Designing a nanobody against a sigma-70 family RNA polymerase sigma factor

The target is a sigma-70 family RNA polymerase sigma factor from Planctomycetota: MREDVLEHFVRELTGHQNRLYGYIYSLVGDHDRAADVLQETNLALWRRAAEYDPARPFLPWAFGVARMQVLAHLRDRRRDRLLLDAELAELLAEDVQRESAKLDRIQAALRECLGKLSEANRELVERRYFRSEPLEQIAQRAGRTLSAIKVALLRVRRQLGECVQRRLSADA

The starting nanobody, numbered sequentially like the target, is: QVQLVETGGGLVQPGGSLRLSCTASGFTFFRYIMTWYRQAPGKQRELVAVIGDDGSSTNYTDSVRGRFTISRDNTKNMVYLQMNSLKPEDTAVYYCNVIGGNSWGQGTQVTVSS

Folding the sequences together gives this model.
């Protein structure tokens, strides 16, 4: 590979570590998990350095790779489930990719929107996304069907997405 | 907790050689991209060399390319910097780290003077 392309790649990777960390943290919501996923992302980007197009912005490409590492981390860490389901993380990650300069605002909006959930919905989010409980177990403990829990989670995810978008649009 | 200990620095004449070593602990070493940085008095810390997780991919800043060689030994959790054809401009404290790491060791002083 061309040494000038690799040198440019290394400069971009090392110079954007804080932005990559912030993006990953907004998706996983935990310092230790974000640090782990950042290192996995750095390795993935390094192994794909030959695919890097220096004529295109580094961050959109790197965020795409980071999103894939977040999704892989979800599959590999059964007991330590991430703050958000992979589906919700992917939804929010698309917004972050388009508005990468707004990472801190997105994190604040998400934290505030989580605080506005009803007690029942907050418990559902905590069991599913923070405690990594299987849906069958959540349904059993709640005395509800599996289908009812799936519907409730879908609605909570939609509510969170709408709340975050509303806050980002209203920001002056 | 990441711990990094740099050794091998010293005083050397221009044109001389030194080999720096970095002992790493507190993390799964073979999964990490490793770097060497240096900081001269009154200057910002600058990247010198980077090495991929399996040791097969390396890169260097222009000022050291062809003179310095980064290497690693994953069985010993060690990173090395072989420095040849040393110049007074290479005088600095040298640090190793994982890429993106925020925790720094004490570093090792390299002084190149006649």
């Amino acid at each position: 590979m061309r040494e000038d392309v690799l040198e440019h790649f290394v400069r971009e990777l090392t110079g954007h570590q804080n932005r990559l960390y912030g993006y990953i943290y907004s998706l996983v919501g935990d310092h230790d998990r974000a640090a782990d996923v950042l290192q996995e992302t750095n390795l993935a980007l390094w192994r794909r350095a030959a695919e890097y197009d220096p004529a295109r912005p580094f961050l959109p490409w790197a965020f795409g790779v980071a999103r894939m590492q977040v999704l892989a981390h979800l599959r590999d860490r059964r007991r330590d489930r991430l703050l958000l389901d992979a589906e919700l993380a992917e939804l929010l990650a698309e917004d972050v990719q388009r508005e990468s300069a707004k990472l801190d605002r997105i994190q604040a909006a998400l934290r505030e929107c989580l605080g506005k959930l009803s007690e029942a919905n907050r418990e559902l989010v905590e069991r599913r996304y923070f405690r990594s409980e299987p849906l069958e177990q959540i349904a059993q403990r709640a005395g509800r069907t599996l289908s009812a829990i799936k519907v409730a989670l879908l609605r909570v995810r939609r509510q969170l997405g709408e709340c975050v978008q509303r806050r980002l649009s209203a920001d002056a | 907790q990441v711990q990094l200990v740099e050794t091998g620095g010293g005083l050397v004449q221009p044109g001389g050689s030194l080999r720096l070593s970095c002992t790493a602990s507190g993390f799964t070493f073979f999964r990490y991209i490793m770097t060497w940085y240096r900081q001269a008095p009154g200057k910002q810390r600058e990247l010198v060399a980077v090495i991929g997780d399996d040791g097969s991919s390396t890169n260097y800043t222009d000022s050291v390319r062809g003179r310095f060689t980064i290497s690693r030994d994953n069985t010993k959790n060690m990173v090395y910097l072989q420095m040849n054809s040393l110049k007074p401009e290479d005088t600095a404290v040298y640090y190793c780290n994982v890429i993106g790491g925020n925790s720094w060791g004490q570093g090792t002083q390299v002084t190149v003077s006649s």

All structures and outcomes here are computed predictions, untested by experiment.

Problem: Hypothetically, would I33->F/V50->I make the starting nanobody worse or better at binding?

Solution: Much worse, by prediction. Binder I33 originally rests against target N42 and W46, and binder V50 against target V10 and W46. The variant has no reliable modelled pose, perhaps because larger side chains crowd the space around that tryptophan. The starting design remains the baseline.

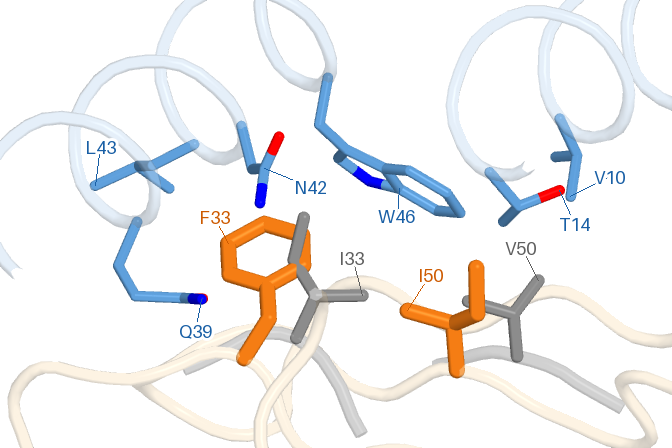
I33->F/V50->I near target V10, N42 and W46, with old side chains gray, new ones orange and target residues blue. In every panel, a dashed line is a polar contact in that particular model; the discussion ignores those that don't recur across predictions.

Problem: How would you describe the impact of D53->K/G100->T on binding?

Solution: Strongly negative, the prediction says. In the baseline, CDR2 residue D53 forms a salt bridge with target R47, and CDR3 residue G100 grazes target Q17. No dependable pose emerges for the variant. Lysine may repel the arginine, and threonine may restrict the loop. Neither is kept.

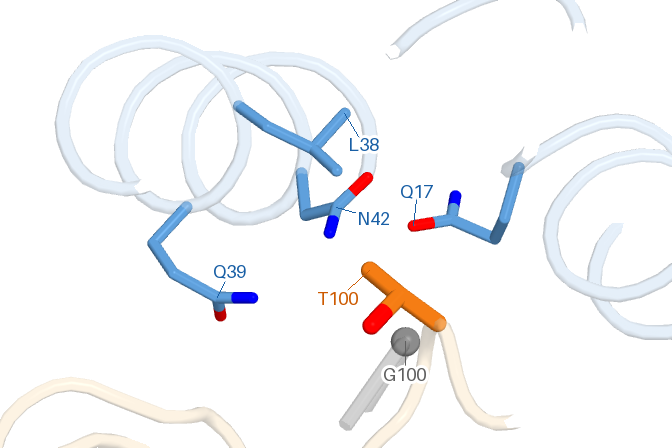
G100->T near target Q17, Q39 and N42.

Problem: Give a verdict on Y32->R/N59->T: tighter, looser or the same?

Solution: Much tighter, as modelled. In CDR1, R32 keeps the tyrosine's contact with target Q39 and adds a salt bridge to target E40, while binder R31 gains target L43. In CDR2, T59 still meets target L6 and V10 but gives up asparagine's backbone hydrogen bond to L6 and its contact with E7. Either mutation could drive the gain, and both enter the baseline.

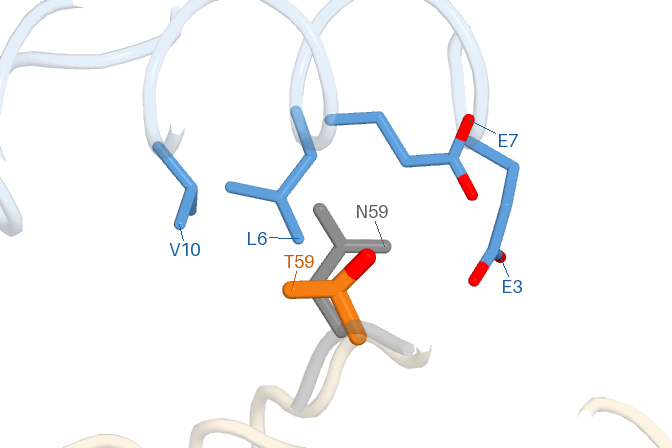
N59->T near target L6, E7 and V10.

Problem: Does the D53->E/G100->T variant hold onto the target as well as the baseline?

Solution: No, its predicted hold is far weaker. Binder E53 preserves the contacts with target L43 and R47, and T100 presses more closely on target Q17. However, binder R31 loses target L43 and R32 loses its salt bridge. The added bulk may displace CDR1 even though charge is conserved. The baseline stands.

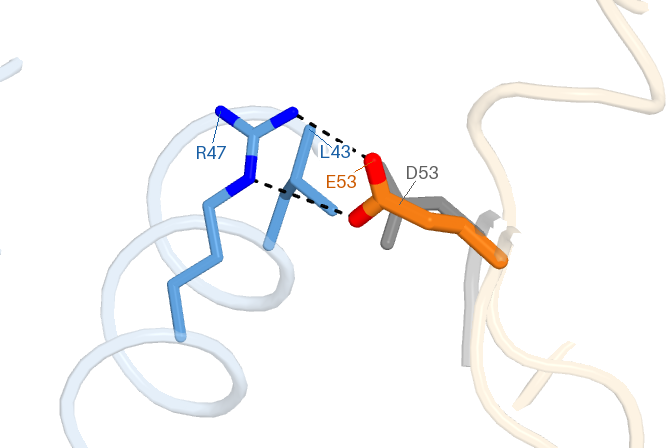
D53->E beside target L43 and R47.

Problem: Is S57->K/I99->L something I'd regret ordering, binding-wise?

Solution: No, predicted binding improves. Binder K57 lies against target W46, as serine did. L99 retains isoleucine's contacts with target L13, T14 and Q17 and its backbone hydrogen bonds to Q39 and N42, and now also packs against N42. Binder L47, V50 and G100 gain target T14, V10 and Q17, respectively. A snugger fit plausibly outweighs the loss of binder R32's salt bridge. This becomes the baseline.

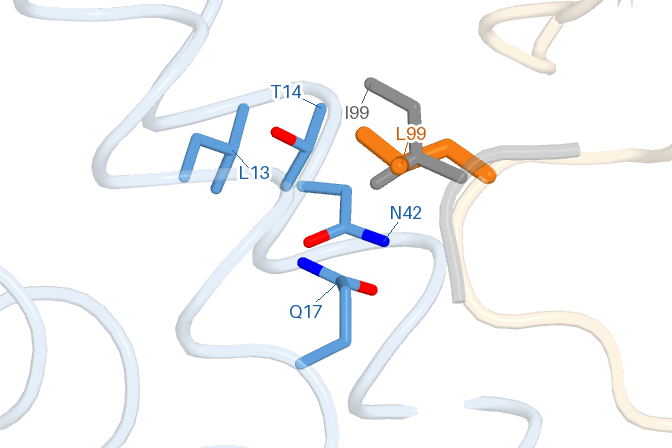
I99->L among target L13, T14, Q17 and N42.

Problem: Tell me whether G52->F/T59->H gains or loses affinity.

Solution: It loses a great deal of computed affinity. Binder F52 leans on target W46, which glycine only brushed, and H59 trades target L6 for E7. Binder R31 and V50 lose target L43 and V10, suggesting that the rings push their neighbours away. The baseline is unchanged.

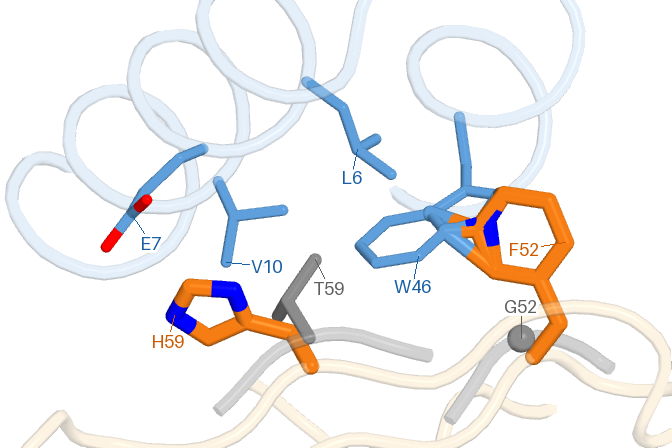
T59->H and G52->F near target L6, E7, V10 and W46.

Problem: Would R32->Y/D53->N make binding worse or better?

Solution: Far worse, in the prediction. Binder Y32 still meets target Q39, and N53 still meets target L43, but the neutral amide cannot form aspartate's salt bridge to target R47. Binder R31 also leaves L43. Lost charge pairing may contribute, though the reversion at 32 could matter too. Both are discarded.

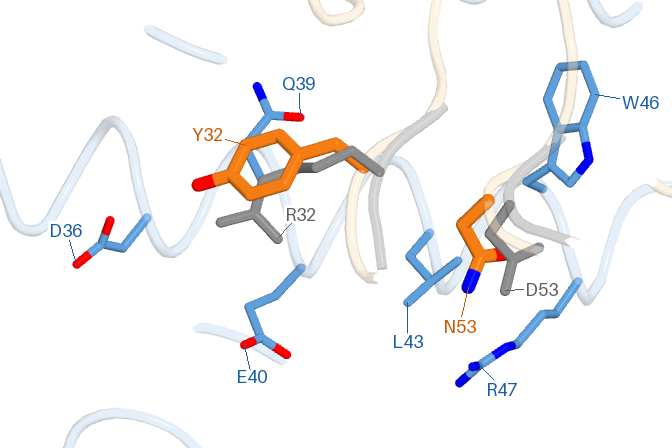
D53->N and R32->Y near target Q39, E40, L43 and R47.

Problem: What impact does R32->Y/L99->T have on binding?

Solution: A large negative one is predicted. Binder Y32 keeps target Q39, and binder R31 again loses target L43. T99 lets go of target L13, T14 and N42, retaining Q17 and the backbone bond to Q39. Threonine is probably too short and polar to replace leucine. The baseline stays.

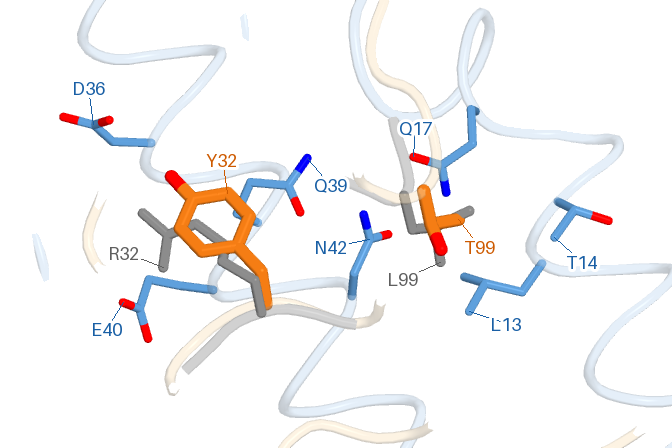
L99->T and R32->Y near target L13, T14, Q17, Q39 and N42.

Problem: Is binding tighter, looser or the same with T59->L/L99->Y?

Solution: Much looser, as computed. Binder L59 swaps target L6 for E7, while Y99 adds hydrogen bonding to target T14 but leaves Q17. Binder L47 and V50 lose target T14 and V10, and R65 loses its salt bridge to target E7. Although binder R32 regains target E40, the larger residues seem to unseat this side of the interface. Neither carries forward.

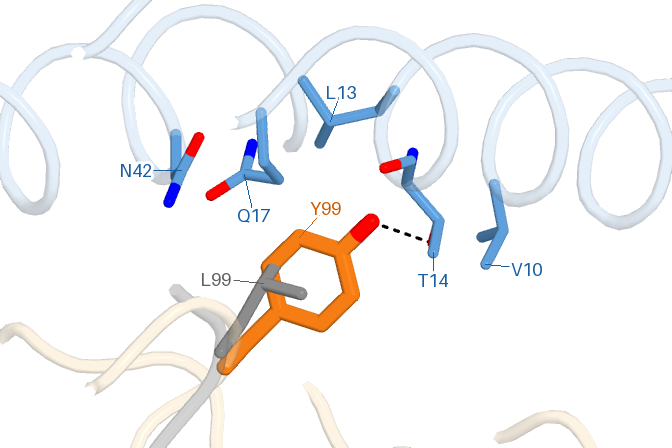
L99->Y among target L13, T14, Q17 and N42.

Problem: Does the G52->D/L99->I variant hold on as well as before?

Solution: No, the modelled hold weakens sharply. Binder D52 gains a hydrogen bond to target W46, but I99 and G100 lose target Q17, and R31 loses target L43. Position 52 may have little room for a side chain, and isoleucine may fit less well than leucine. The baseline is retained.

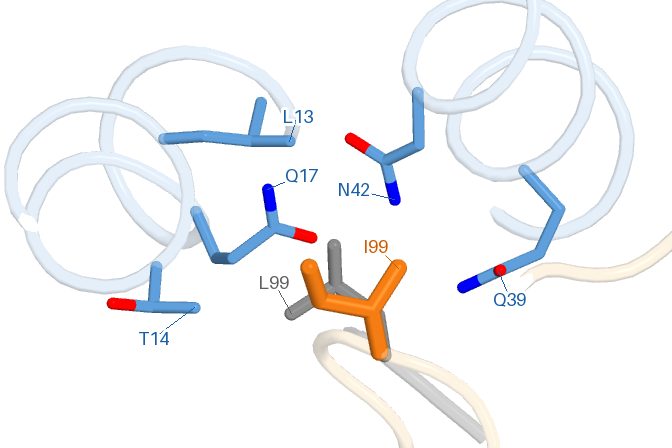
L99->I near target L13, T14, Q17 and N42.

Problem: Would I regret ordering R32->Y/L99->N?

Solution: Probably, since predicted binding gets much worse. The baseline's R32 touches target Q39 and its L99 nestles against target L13 and T14, but the variant cannot be placed with confidence. Polar asparagine likely suits leucine's site poorly, though Y32 may share the blame. The baseline does not change.

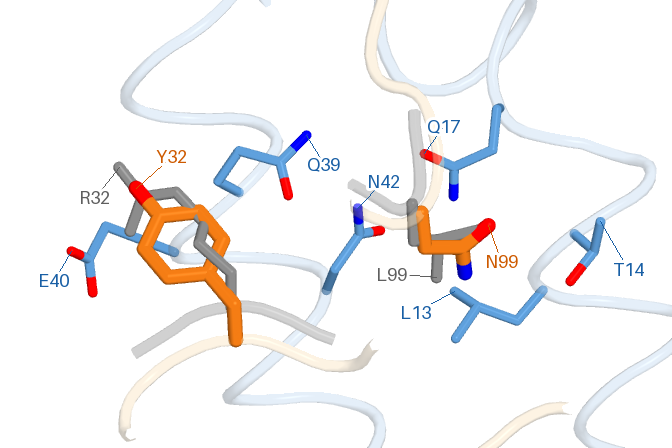
L99->N and R32->Y near target L13, T14, Q17 and Q39.

Problem: Does T58->E/G101->N gain or lose affinity?

Solution: It gains predicted affinity. Binder T58 and G101 only skim target L6 and Q39, and their replacements make no lasting contact. Binder K57 reaches target A49, and R31 no longer sits close to the like charge of target R47, while binder T59 loses L6. The contacts do not clearly explain the gain, which may be indirect. Both mutations join the baseline.

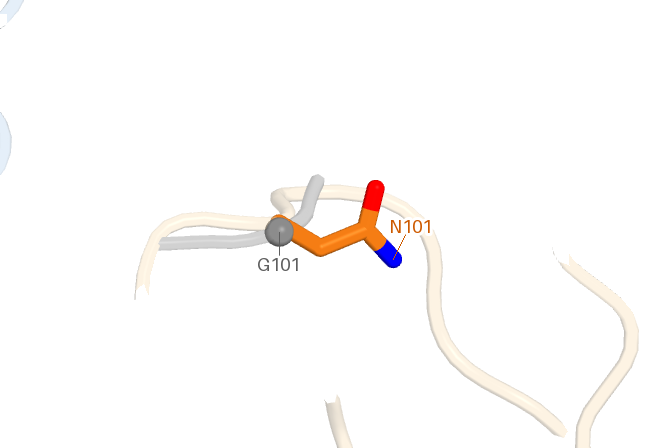
G101->N, with no target residue close enough to be drawn.

Problem: Hypothetically, would T59->S/L99->I make this binder worse or better?

Solution: Worse, the prediction suggests. Binder S59 meets target L6 and V10 instead of E7 and V10. I99 drops the backbone bond to target N42, while binder G100 and K57 lose target Q17 and A49. Isoleucine's branching close to the backbone may disturb CDR3. The baseline holds.

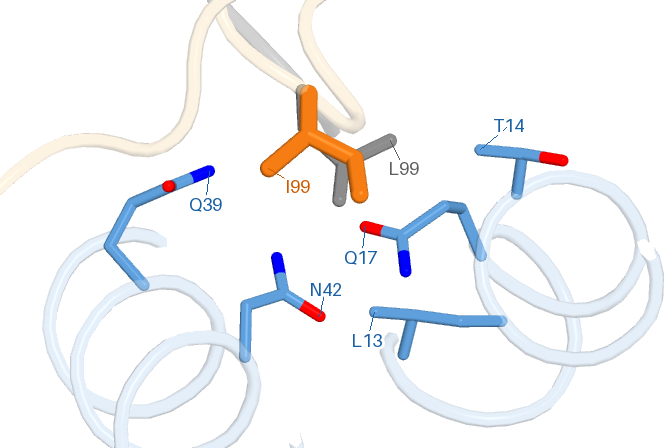
L99->I beside target L13, Q17, Q39 and N42.

Problem: How would you describe the effect of S56->W/K57->Y?

Solution: Very negative for predicted binding. Binder S56 grazes target W46, whereas the tryptophan replacing it finds no steady partner. Y57 keeps target L6 and W46 but misses A49, and binder T59 loses target E7. Rigid rings may fit this edge less well than a flexible lysine. Neither is adopted.

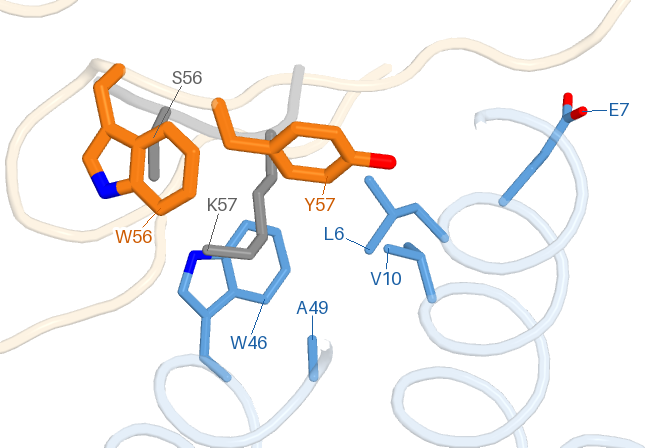
K57->Y and S56->W near target L6, W46 and A49.

Problem: What is the verdict on R31->Q/I33->F?

Solution: Far looser modelled binding. In the baseline, R31 pairs with target E40 and I33 fits against target N42, L43 and W46. Glutamine removes the charge, phenylalanine adds bulk, and no credible pose results. That also happened in the earlier F33 variant, hinting at limited room. The baseline remains.

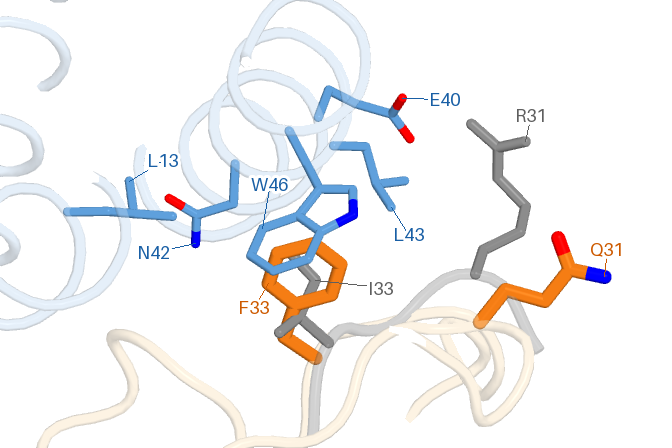
I33->F and R31->Q near target E40, N42, L43 and W46.

Problem: Does R31->S/D53->S hold the target as well as the baseline?

Solution: No, it is expected to hold less well. The binder's salt bridges to target E40 and R47 disappear, and the serines scarcely reach target L43. They presumably lack the necessary charge and length. The baseline is kept.

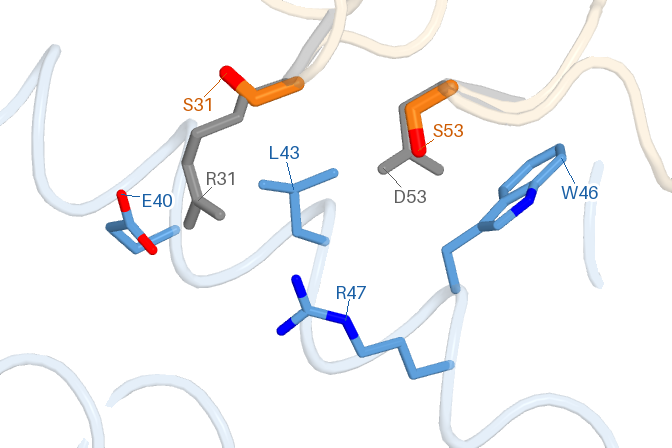
D53->S and R31->S near target E40, L43 and R47.

Problem: Is K57->S/L99->I an order I'd regret?

Solution: Probably, as computed binding falls steeply. Binder S57 hydrogen bonds to target W46 but cannot span L6 and A49 as lysine does. I99 loses target Q17 and the backbone bond to N42, and binder L47 leaves target T14. The result supports keeping K57 and L99 together without separating their contributions, and the baseline retains both.

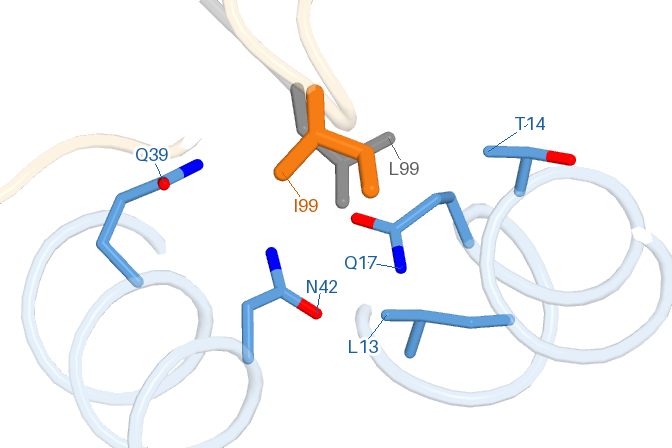
L99->I near target T14, Q17, Q39 and N42.

Problem: Tell me whether D53->G/N102->T gains or loses affinity.

Solution: It loses predicted affinity. Binder G53 gives up target L43 and the salt bridge to R47, and binder R31 again lies near that positive charge. Position 102 goes from brushing target N18 to no steady contact. The missing aspartate is the likelier cause. The baseline stays in place.

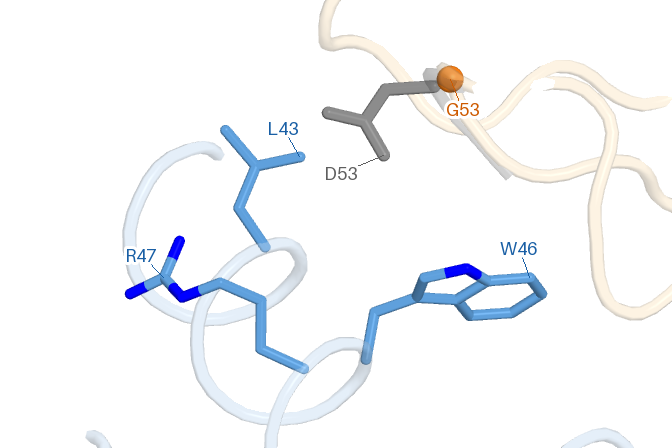
D53->G near target L43, W46 and R47.

The best design carries Y32->R/S57->K/T58->E/N59->T/I99->L/G101->N, has a confidently modelled interface and is predicted to bind far better than the start: QVQLVETGGGLVQPGGSLRLSCTASGFTFFRRIMTWYRQAPGKQRELVAVIGDDGSKETYTDSVRGRFTISRDNTKNMVYLQMNSLKPEDTAVYYCNVLGNNSWGQGTQVTVSS

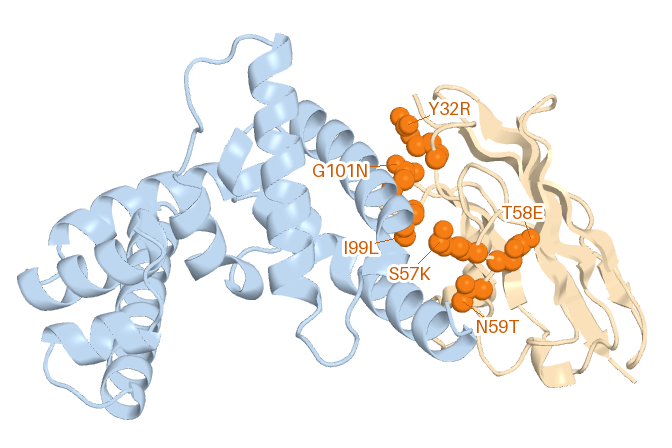
The final complex, with the target pale blue, the binder pale orange and side chains that differ from the start as orange spheres.

On this helical surface, the predictions favor closely fitting aliphatic residues bordered by complementary charges. In the binder's CDR3, leucine at 99 covers target L13, T14, Q17 and N42 while its backbone bonds to Q39 and N42, and G100 bonds to Q17. Around target W46 and V10, they favor binder I33 and V50, a long flexible K57, a compact T59 and glycine at 52, with framework L47 against target T14.

The favored charges are binder R31 opposite target E40, D53 opposite target R47 and R65 opposite target E7, along with R32 against target Q39. Binder E58 and N101 accompany a gain without steady contacts of their own.

The predictions disfavor aromatic rings at binder positions 33, 52, 56, 57, 59 and 99, short polar residues at 99, threonine at 100, and replacing R31, R32 or D53. Since mutations always come in pairs, each single preference is an inference. An added hydrogen bond does not appear to compensate for disturbed packing nearby.